Designing a minibinder against a DUF3558 domain-containing protein

The target is a DUF3558 domain-containing protein: MRAGRLLVVSVVAVTAGCSTATPGQPVPQEVGAAPSASGSAPVDLADLDPCGLLTESARAELDAAPGKRARDLPSSTGCQWKVNPGAAISESYTVDVAIYPELGTDRITSTGAKTPMSVNSRPAVRFLGAGGSVCVISLEVSATSRVDVSANGAGTNDGALLCPRAETAAELIEPELPPAS

The binder starts from this sequence: MEEFIEFLIEKGYIDEEDVDSPEVQEFILMAYDFVANGGEGIEISEELRNIFFKIRQQYLFEEDN

Backbone model:
């Protein structure tokens, strides 16, 4: 049932009527975000704000409190959100994010099983962390970089029970990452 | 790592005079693995896992609370 899409293509040609972009909206006015920086890939993961990865609308969707920035480590930056903090213990959990600008999914040090998967078509790996008490979804950013999204809490030390929550958070965070390369 | 060791001493998880002992070094490395790498693949008691997770939350999120 795709016939309507072909018709839409024909309609798009109608824009010939008047330049909607009165000579331009040259993209360069996009602008102040312009690369005064080093000309790295559009977003350098080292400069990415980990607390911005769960957007205000994503926090509202999850019913998550504002994020709390983690102490920076040599290899990573991170943020944490409390989800449903006023709810029953089984529904109250924590989402953590960690940005690893120089360590890809091949550098995950877990000795436990790693299950390949996709999040919004992005290559990812799922595993249990913190001795099995946390579910981690590692999102590939490049061959040498990744973002880990994890869930803990909900009154359980069985990280497998937390994987649906970690996966939901990863689906909300993934759109904020640079394209996988 | 020195900052993390100083944190462990300050919070009373280890004594400064014991830092060079093999047992304390192992504790430090395991705790740091929980902080930095998620502490995967280690078979440890539930009690020790809870201690390392508490250390992680205190160190990363500065919960002086």
């Amino acid at each position: 049932m795709r016939a309507g899409r072909l018709l839409v293509v024909s309609v798009v040609a109608v824009t010939a009527g008047c330049s909607t972009a009165t000579p331009g909206q040259p993209v360069p006015q996009e602008v102040g975000a312009a690369p005064s920086a080093s000309g790295s890939a559009p977003v350098d993961l080292a400069d990415l704000d980990p607390c911005g990865l769960l957007t205000e609308s994503a926090r509202a969707e999850l019913d998550a409190a504002p994020g709390k920035r983690a102490r920076d480590l040599p290899s990573s930056t991170g943020c944490q959100w409390k989800v449903n903090p006023g709810a029953a213990i089984s529904e109250s959990y924590t989402v953590d994010v960690a940005i690893y600008p120089e360590l890809g999914t091949d550098r995950i040090t877990s000795t436990g099983a790693k299950t390949p998967m996709s999040v919004n078509s992005r290559p990812a790996v799922r595993f249990l962390g913190a001795g099995g008490s946390v579910c981690v979804i590692s999102l590939e950013v490049s061959a040498t970089s990744r973002v880990d999204v994890s869930a803990n809490g909900a009154g359980t030390n069985d990280g497998a029970l937390l994987c649906p929550r970690a996966e939901t958070a990863a689906e909300l965070i993934e759109p904020e990452l640079p394209p996988a390369s | 790592m020195e900052e993390f060791i100083e944190f462990l001493i300050e919070k009373g998880y280890i004594d400064e005079e014991d830092v060079d002992s093999p047992e304390v070094q192992e504790f430090i490395l395991m705790a740091y693995d929980f902080v930095a790498n998620g502490g995967e693949g280690i078979e440890i008691s539930e009690e020790l896992r809870n201690i390392f997770f508490k250390i992680r939350q205190q160190y990363l999120f500065e919960e002086d609370n």

Every structure and outcome here is a computed prediction, and none comes from measuring affinity.

1. What does phenylalanine in place of the binder's Tyr59 do? The tyrosine lies against target Arg71 and hydrogen-bonds to it through the backbone. Predicted binding is reduced, so the starting sequence remains the template, the best design so far. Phe59 keeps both contacts and adds target Leu73, while binder Val35 loses touch with that leucine. These contacts do not clearly explain the cost of removing the hydroxyl.

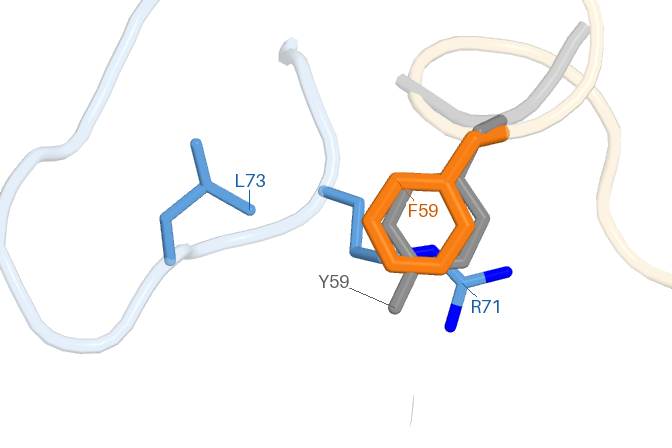
Phenylalanine in place of Tyr59 near target Arg71 and Leu73, with the old side chain gray, the new one orange and target residues blue. Throughout, dashed lines are the polar contacts of just the one model drawn; the text goes by what most predictions agree on, which may be fewer bonds.

2. How about phenylalanine in place of Arg49? The arginine rests on target Ala130 and Gly131, hydrogen-bonding to the glycine's backbone. The modelled interface deteriorates. The binder cannot be placed reliably, perhaps because a rigid ring suits this loop less than a flexible, polar chain.

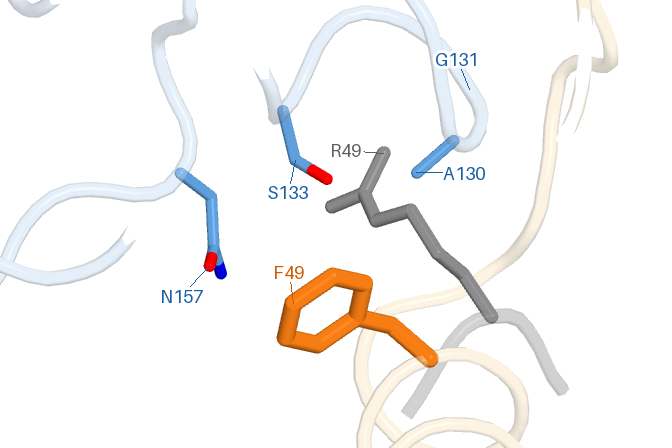
Phenylalanine in place of Arg49, near target Ala130 and Gly131.

3. What follows from arginine in place of Glu3 and isoleucine in place of Tyr59? Both old residues engage target Arg71, the glutamate through a salt bridge. Predicted binding is greatly reduced, and no dependable pose emerges. Charge repulsion and loss of the ring are both plausible causes, which this design cannot separate.

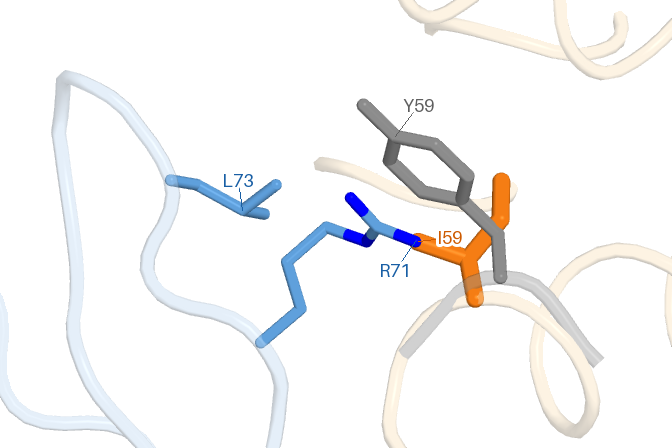
Isoleucine in place of Tyr59, overlaid on the template's pose beside target Arg71 and Leu73.

4. What about glutamine in place of Asn37, which only grazes target Thr109? Predicted binding is essentially unchanged, and the template stays. Gln37 brushes target Tyr100 and Arg146, so the longer amide apparently finds no firm partner either.

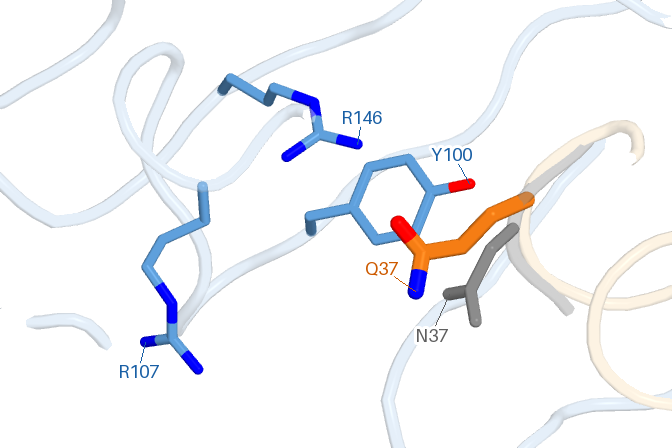
Glutamine in place of Asn37 near target Tyr100 and Arg146, with the old binder overlaid on the new pose.

5. How does phenylalanine fare in place of Glu40? This loop glutamate lies against target Ser110, Phe127 and Gly129. The modelled interface improves, and this design becomes the template. Phe40 keeps those neighbours and reaches target Val136, suggesting that this partly nonpolar patch prefers a ring to a charge. Binder Phe53 gains target Val134, and binder Gln57 hydrogen-bonds to target Gln80, although binder Gly41 and Arg49 lose hydrogen bonds.

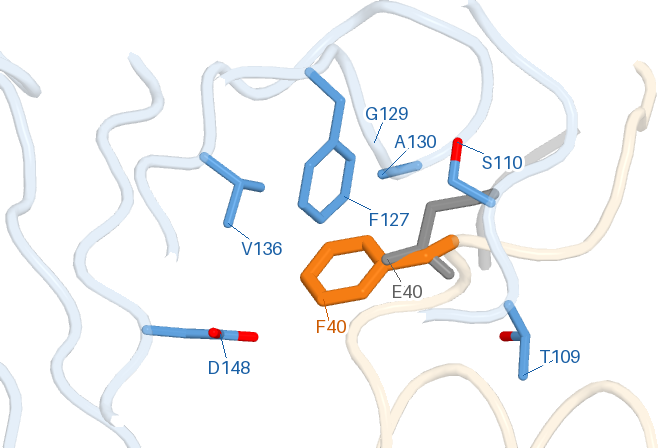
Phenylalanine in place of Glu40, near target Ser110, Phe127, Gly129 and Val136.

6. What happens with leucine in place of Phe40 and glutamine in place of Tyr59? The old rings meet the target's Phe127 patch and Arg71, respectively. The pair is predicted to be very harmful. The binder's placement becomes uncertain, possibly for want of broad aromatic surfaces, though either swap could be responsible.

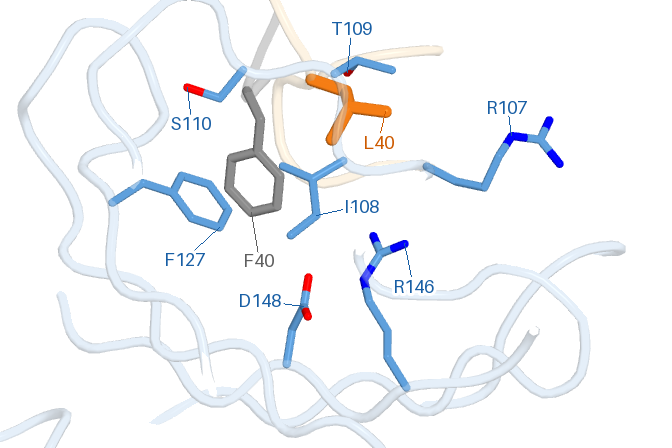
Leucine in place of Phe40, overlaid on the template's pose near target Ser110 and Phe127.

7. What does tyrosine do in place of Phe61? The phenylalanine sits against target Lys68, Arg69, Ala70 and Gln80. The swap is predicted to be harmless, but it is not carried forward. Tyr61 adds contact with target Cys79 and a hydrogen bond to target Asp96. Meanwhile binder Gly38 loses its backbone bond to target Ala130, which may offset the gain.

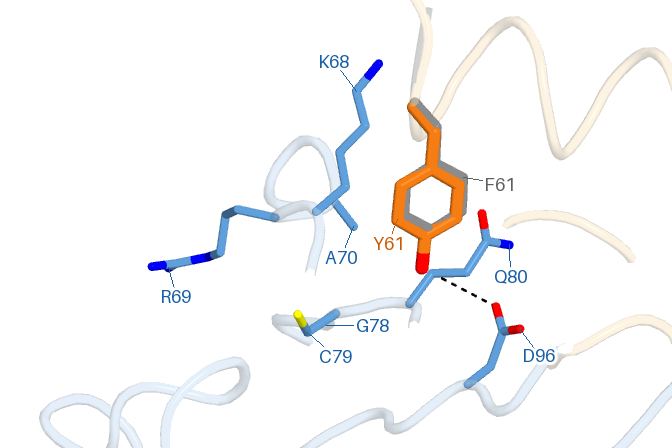
Tyrosine in place of Phe61, near target Lys68, Cys79, Gln80 and Asp96.

8. And phenylalanine in place of Gly38? This loop glycine bonds with target Ala130, backbone to backbone. Predicted binding is improved, making this design the template. Phe38 preserves the bond and lays its ring against target Asp96, Val134 and Ser150, probably filling space that glycine leaves empty. The gain comes despite a lost hydrogen bond between binder Glu46 and target Asn157.

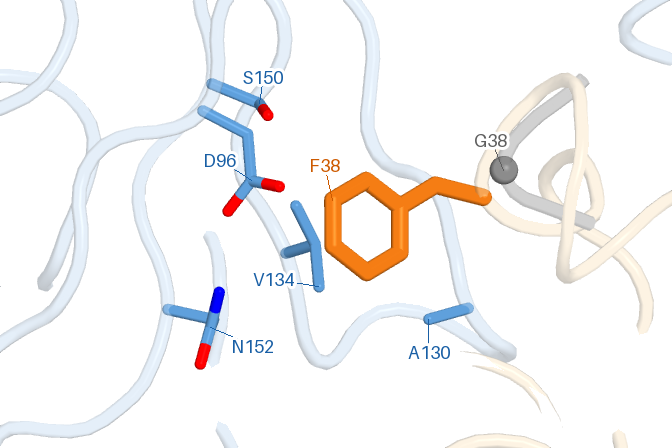
Phenylalanine in place of Gly38, near target Asp96, Ala130, Val134 and Ser150.

9. What comes of tyrosine in place of Phe34 and leucine in place of Gly39? Phe34 leans on target Ala130, while Gly39 skims target Gly129 through Gly131. The modelled interface deteriorates. Tyr34 keeps its neighbour, Leu39 makes only glancing contact, and binder Gln57 loses its bond to target Gln80. The loop may need glycine's flexibility, but the added hydroxyl could also be responsible.

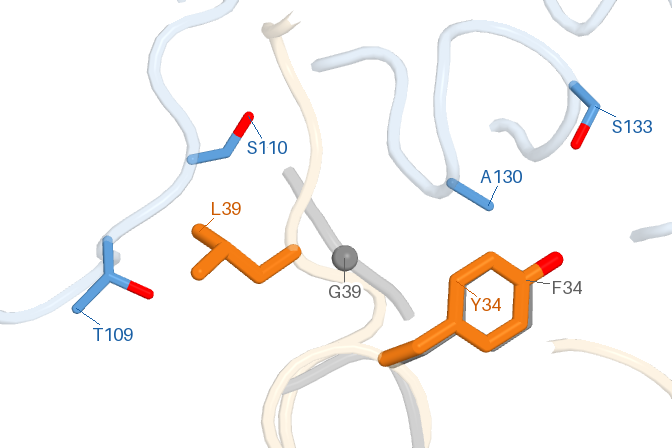
Leucine in place of Gly39 and tyrosine in place of Phe34, near target Thr109 and Ala130.

10. How does tyrosine in place of Phe61 behave with Phe38 present? Phe61 still rests on target Lys68, Arg69, Ala70 and Gln80. Predicted binding is about unchanged, so the template stands. Tyr61 again hydrogen-bonds to target Asp96, and the binder shifts. The new bond may only repay the cost of taking its polar partners out of water.

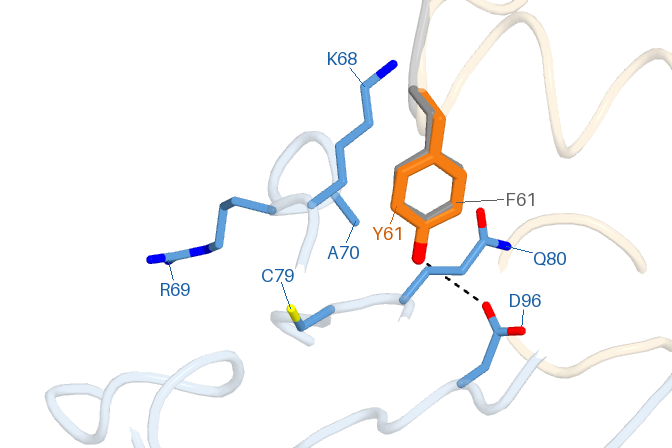
Tyrosine in place of Phe61, beside target Arg69, Ala70, Gln80 and Asp96.

11. What about serine in place of Glu2 with glutamine in place of Tyr59? Glu2 has no lasting target contact, whereas Tyr59 lies on target Arg71 and Leu73. Predicted binding is sharply reduced, with no reliable pose. Every design tried without a ring at 59 fares this way, suggesting that the ring matters, although each carries a second swap.

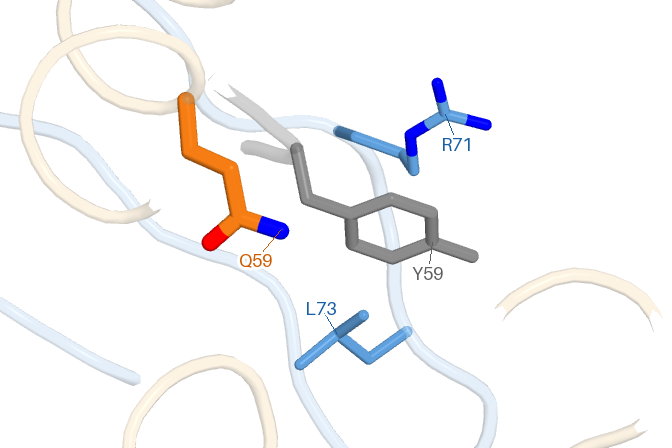
Glutamine in place of Tyr59, overlaid on the template's pose beside target Arg71 and Leu73.

12. What does methionine do in place of Arg56, which forms a salt bridge with target Asp96? The modelled interface deteriorates badly. Met56 finds no stable partner, the binder shifts, and its Phe38 loses target Asp96, Val134 and the backbone bond to Ala130. Methionine is long but uncharged, so the salt bridge probably helps hold the surrounding contacts in register.

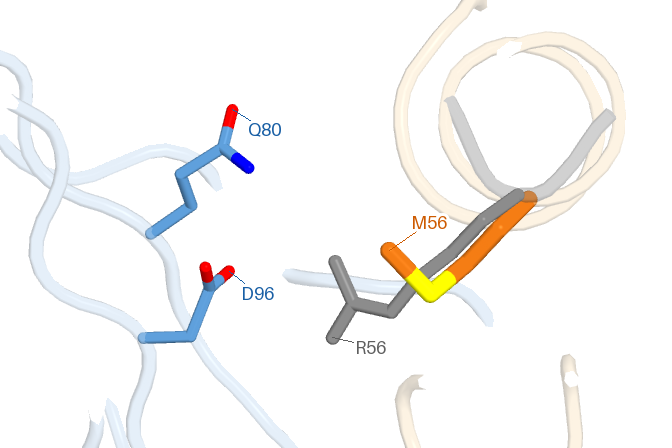
Methionine in place of Arg56, near target Gln80 and Asp96.

13. And lysine in place of Arg56, together with tyrosine in place of Phe34? The old residues meet target Asp96 and Ala130, respectively. This pair is predicted to be harmful. Both contacts survive, yet the binder moves and its Phe38 loses target Asp96 and the backbone bond to Ala130. Arginine's broad charged tip may position the binder better, but neither swap is tested alone.

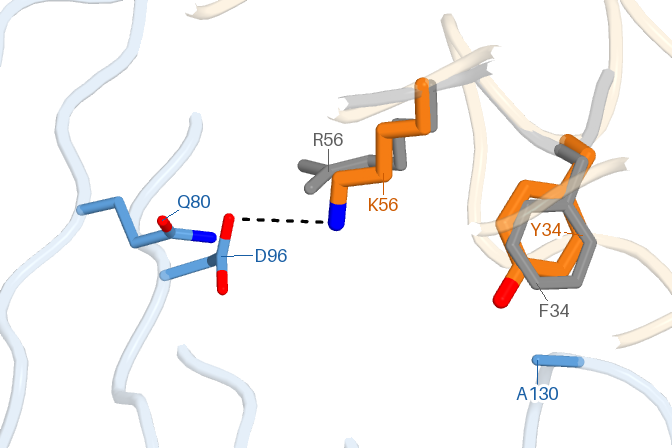
Lysine in place of Arg56 and tyrosine in place of Phe34, near target Asp96 and Ala130.

14. What happens with tryptophan in place of Gln25, a second-helix residue with no consistent target contact? Predicted binding is greatly reduced. Trp25 makes no consistent contact either, yet the binder takes a different pose. Contacts at this position do not explain the result.

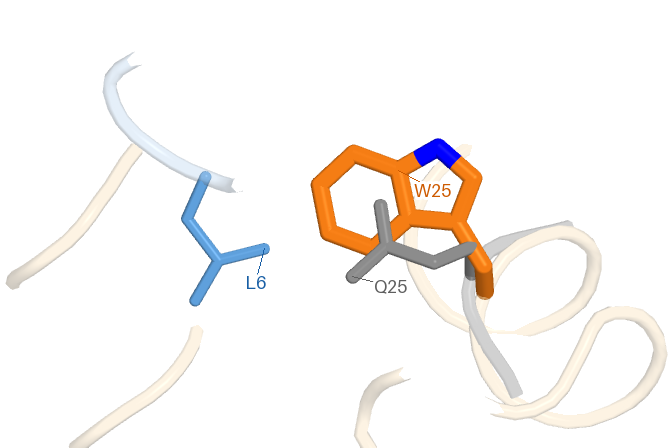
Tryptophan in place of Gln25, shown with target Leu6 and the old binder overlaid on the new pose.

15. What follows from phenylalanine in place of Asn37 and tyrosine in place of Phe61? In this template Asn37 hydrogen-bonds to target Tyr100, and Phe61 covers target Lys68 through Ala70 and Gln80. The pair is predicted to be helpful, and the design becomes the template. In a shifted pose, Phe37 nestles against target Tyr100 and Leu103, while Tyr61 bonds to target Asp96. Since Tyr61 alone changes little, the nonpolar packing of Phe37 probably supplies the gain, perhaps with help from the tyrosine.

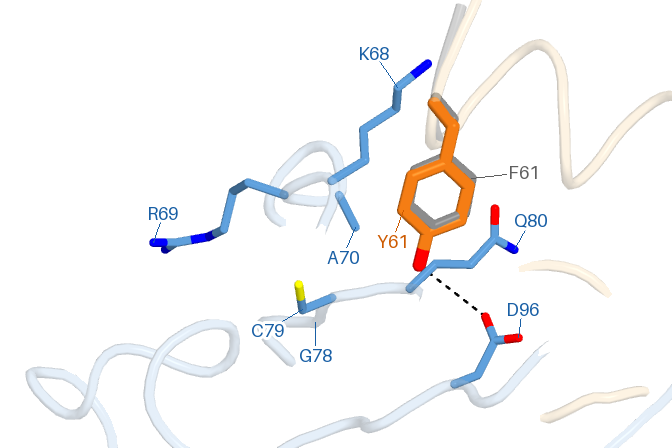
Tyrosine in place of Phe61, among target Lys68, Ala70, Cys79, Gln80 and Asp96.

16. What comes of threonine in place of Ala36 and phenylalanine in place of Tyr61? The alanine's backbone hydrogen-bonds to target Tyr100, and the tyrosine bonds to target Asp96. The modelled interface deteriorates severely. The binder sits differently, with Thr36 grazing target Ala70, Gln80 and Asp96, and Phe61 over by target Ile89 and Tyr93. Earlier templates tolerate Phe61, so suspicion falls on the branched threonine, a poorer helix former than alanine, though that swap is not isolated.

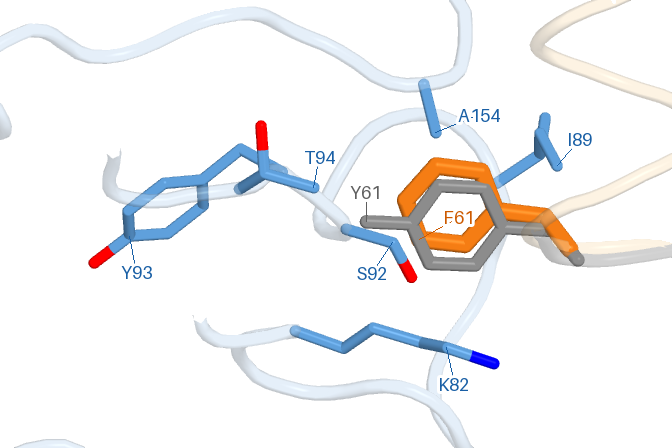
Phenylalanine in place of Tyr61 near target Ile89 and Tyr93, with the old binder overlaid on the new pose.

The best overall is design 15, which carries Phe37, Phe38, Phe40 and Tyr61. Its interface is confidently modelled, and its predicted binding is greatly improved over the start.

Its sequence is: MEEFIEFLIEKGYIDEEDVDSPEVQEFILMAYDFVAFFGFGIEISEELRNIFFKIRQQYLYEEDN

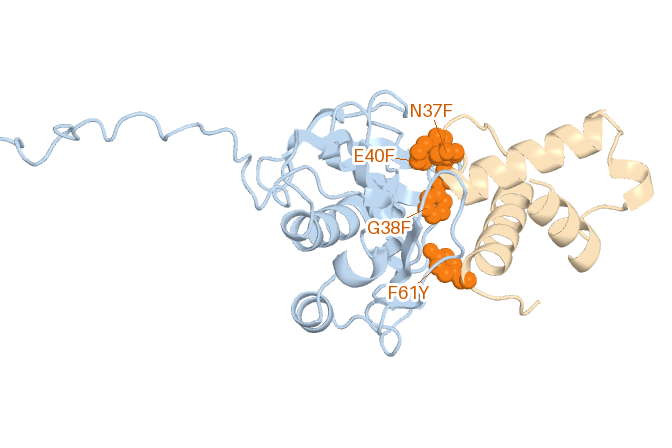
The whole final complex, with the target pale blue, the binder pale orange and side chains that differ from the start as orange spheres.

What, then, does this target want from a binder? The predictions favor aromatic rings at the end of the binder's second helix and in the following loop: Phe37 against target Tyr100 and Leu103, Phe38 against target Val134 and Ser150, and Phe40 beside target Ser110. Backbone hydrogen bonds accompany them, from binder Ala36 to target Tyr100 and from binder Phe38 to target Ala130.

On the third helix, the predictions favor Arg56 paired with target Asp96, Tyr59 across target Arg71 and Leu73, and either phenylalanine or tyrosine at 61 near target Gln80. They argue against removing the charge at 56, replacing Tyr59, or introducing phenylalanine at 49 or tryptophan at 25. Tyrosine at 34, threonine at 36 and leucine at 39 also look unfavorable, though that evidence comes only from paired swaps.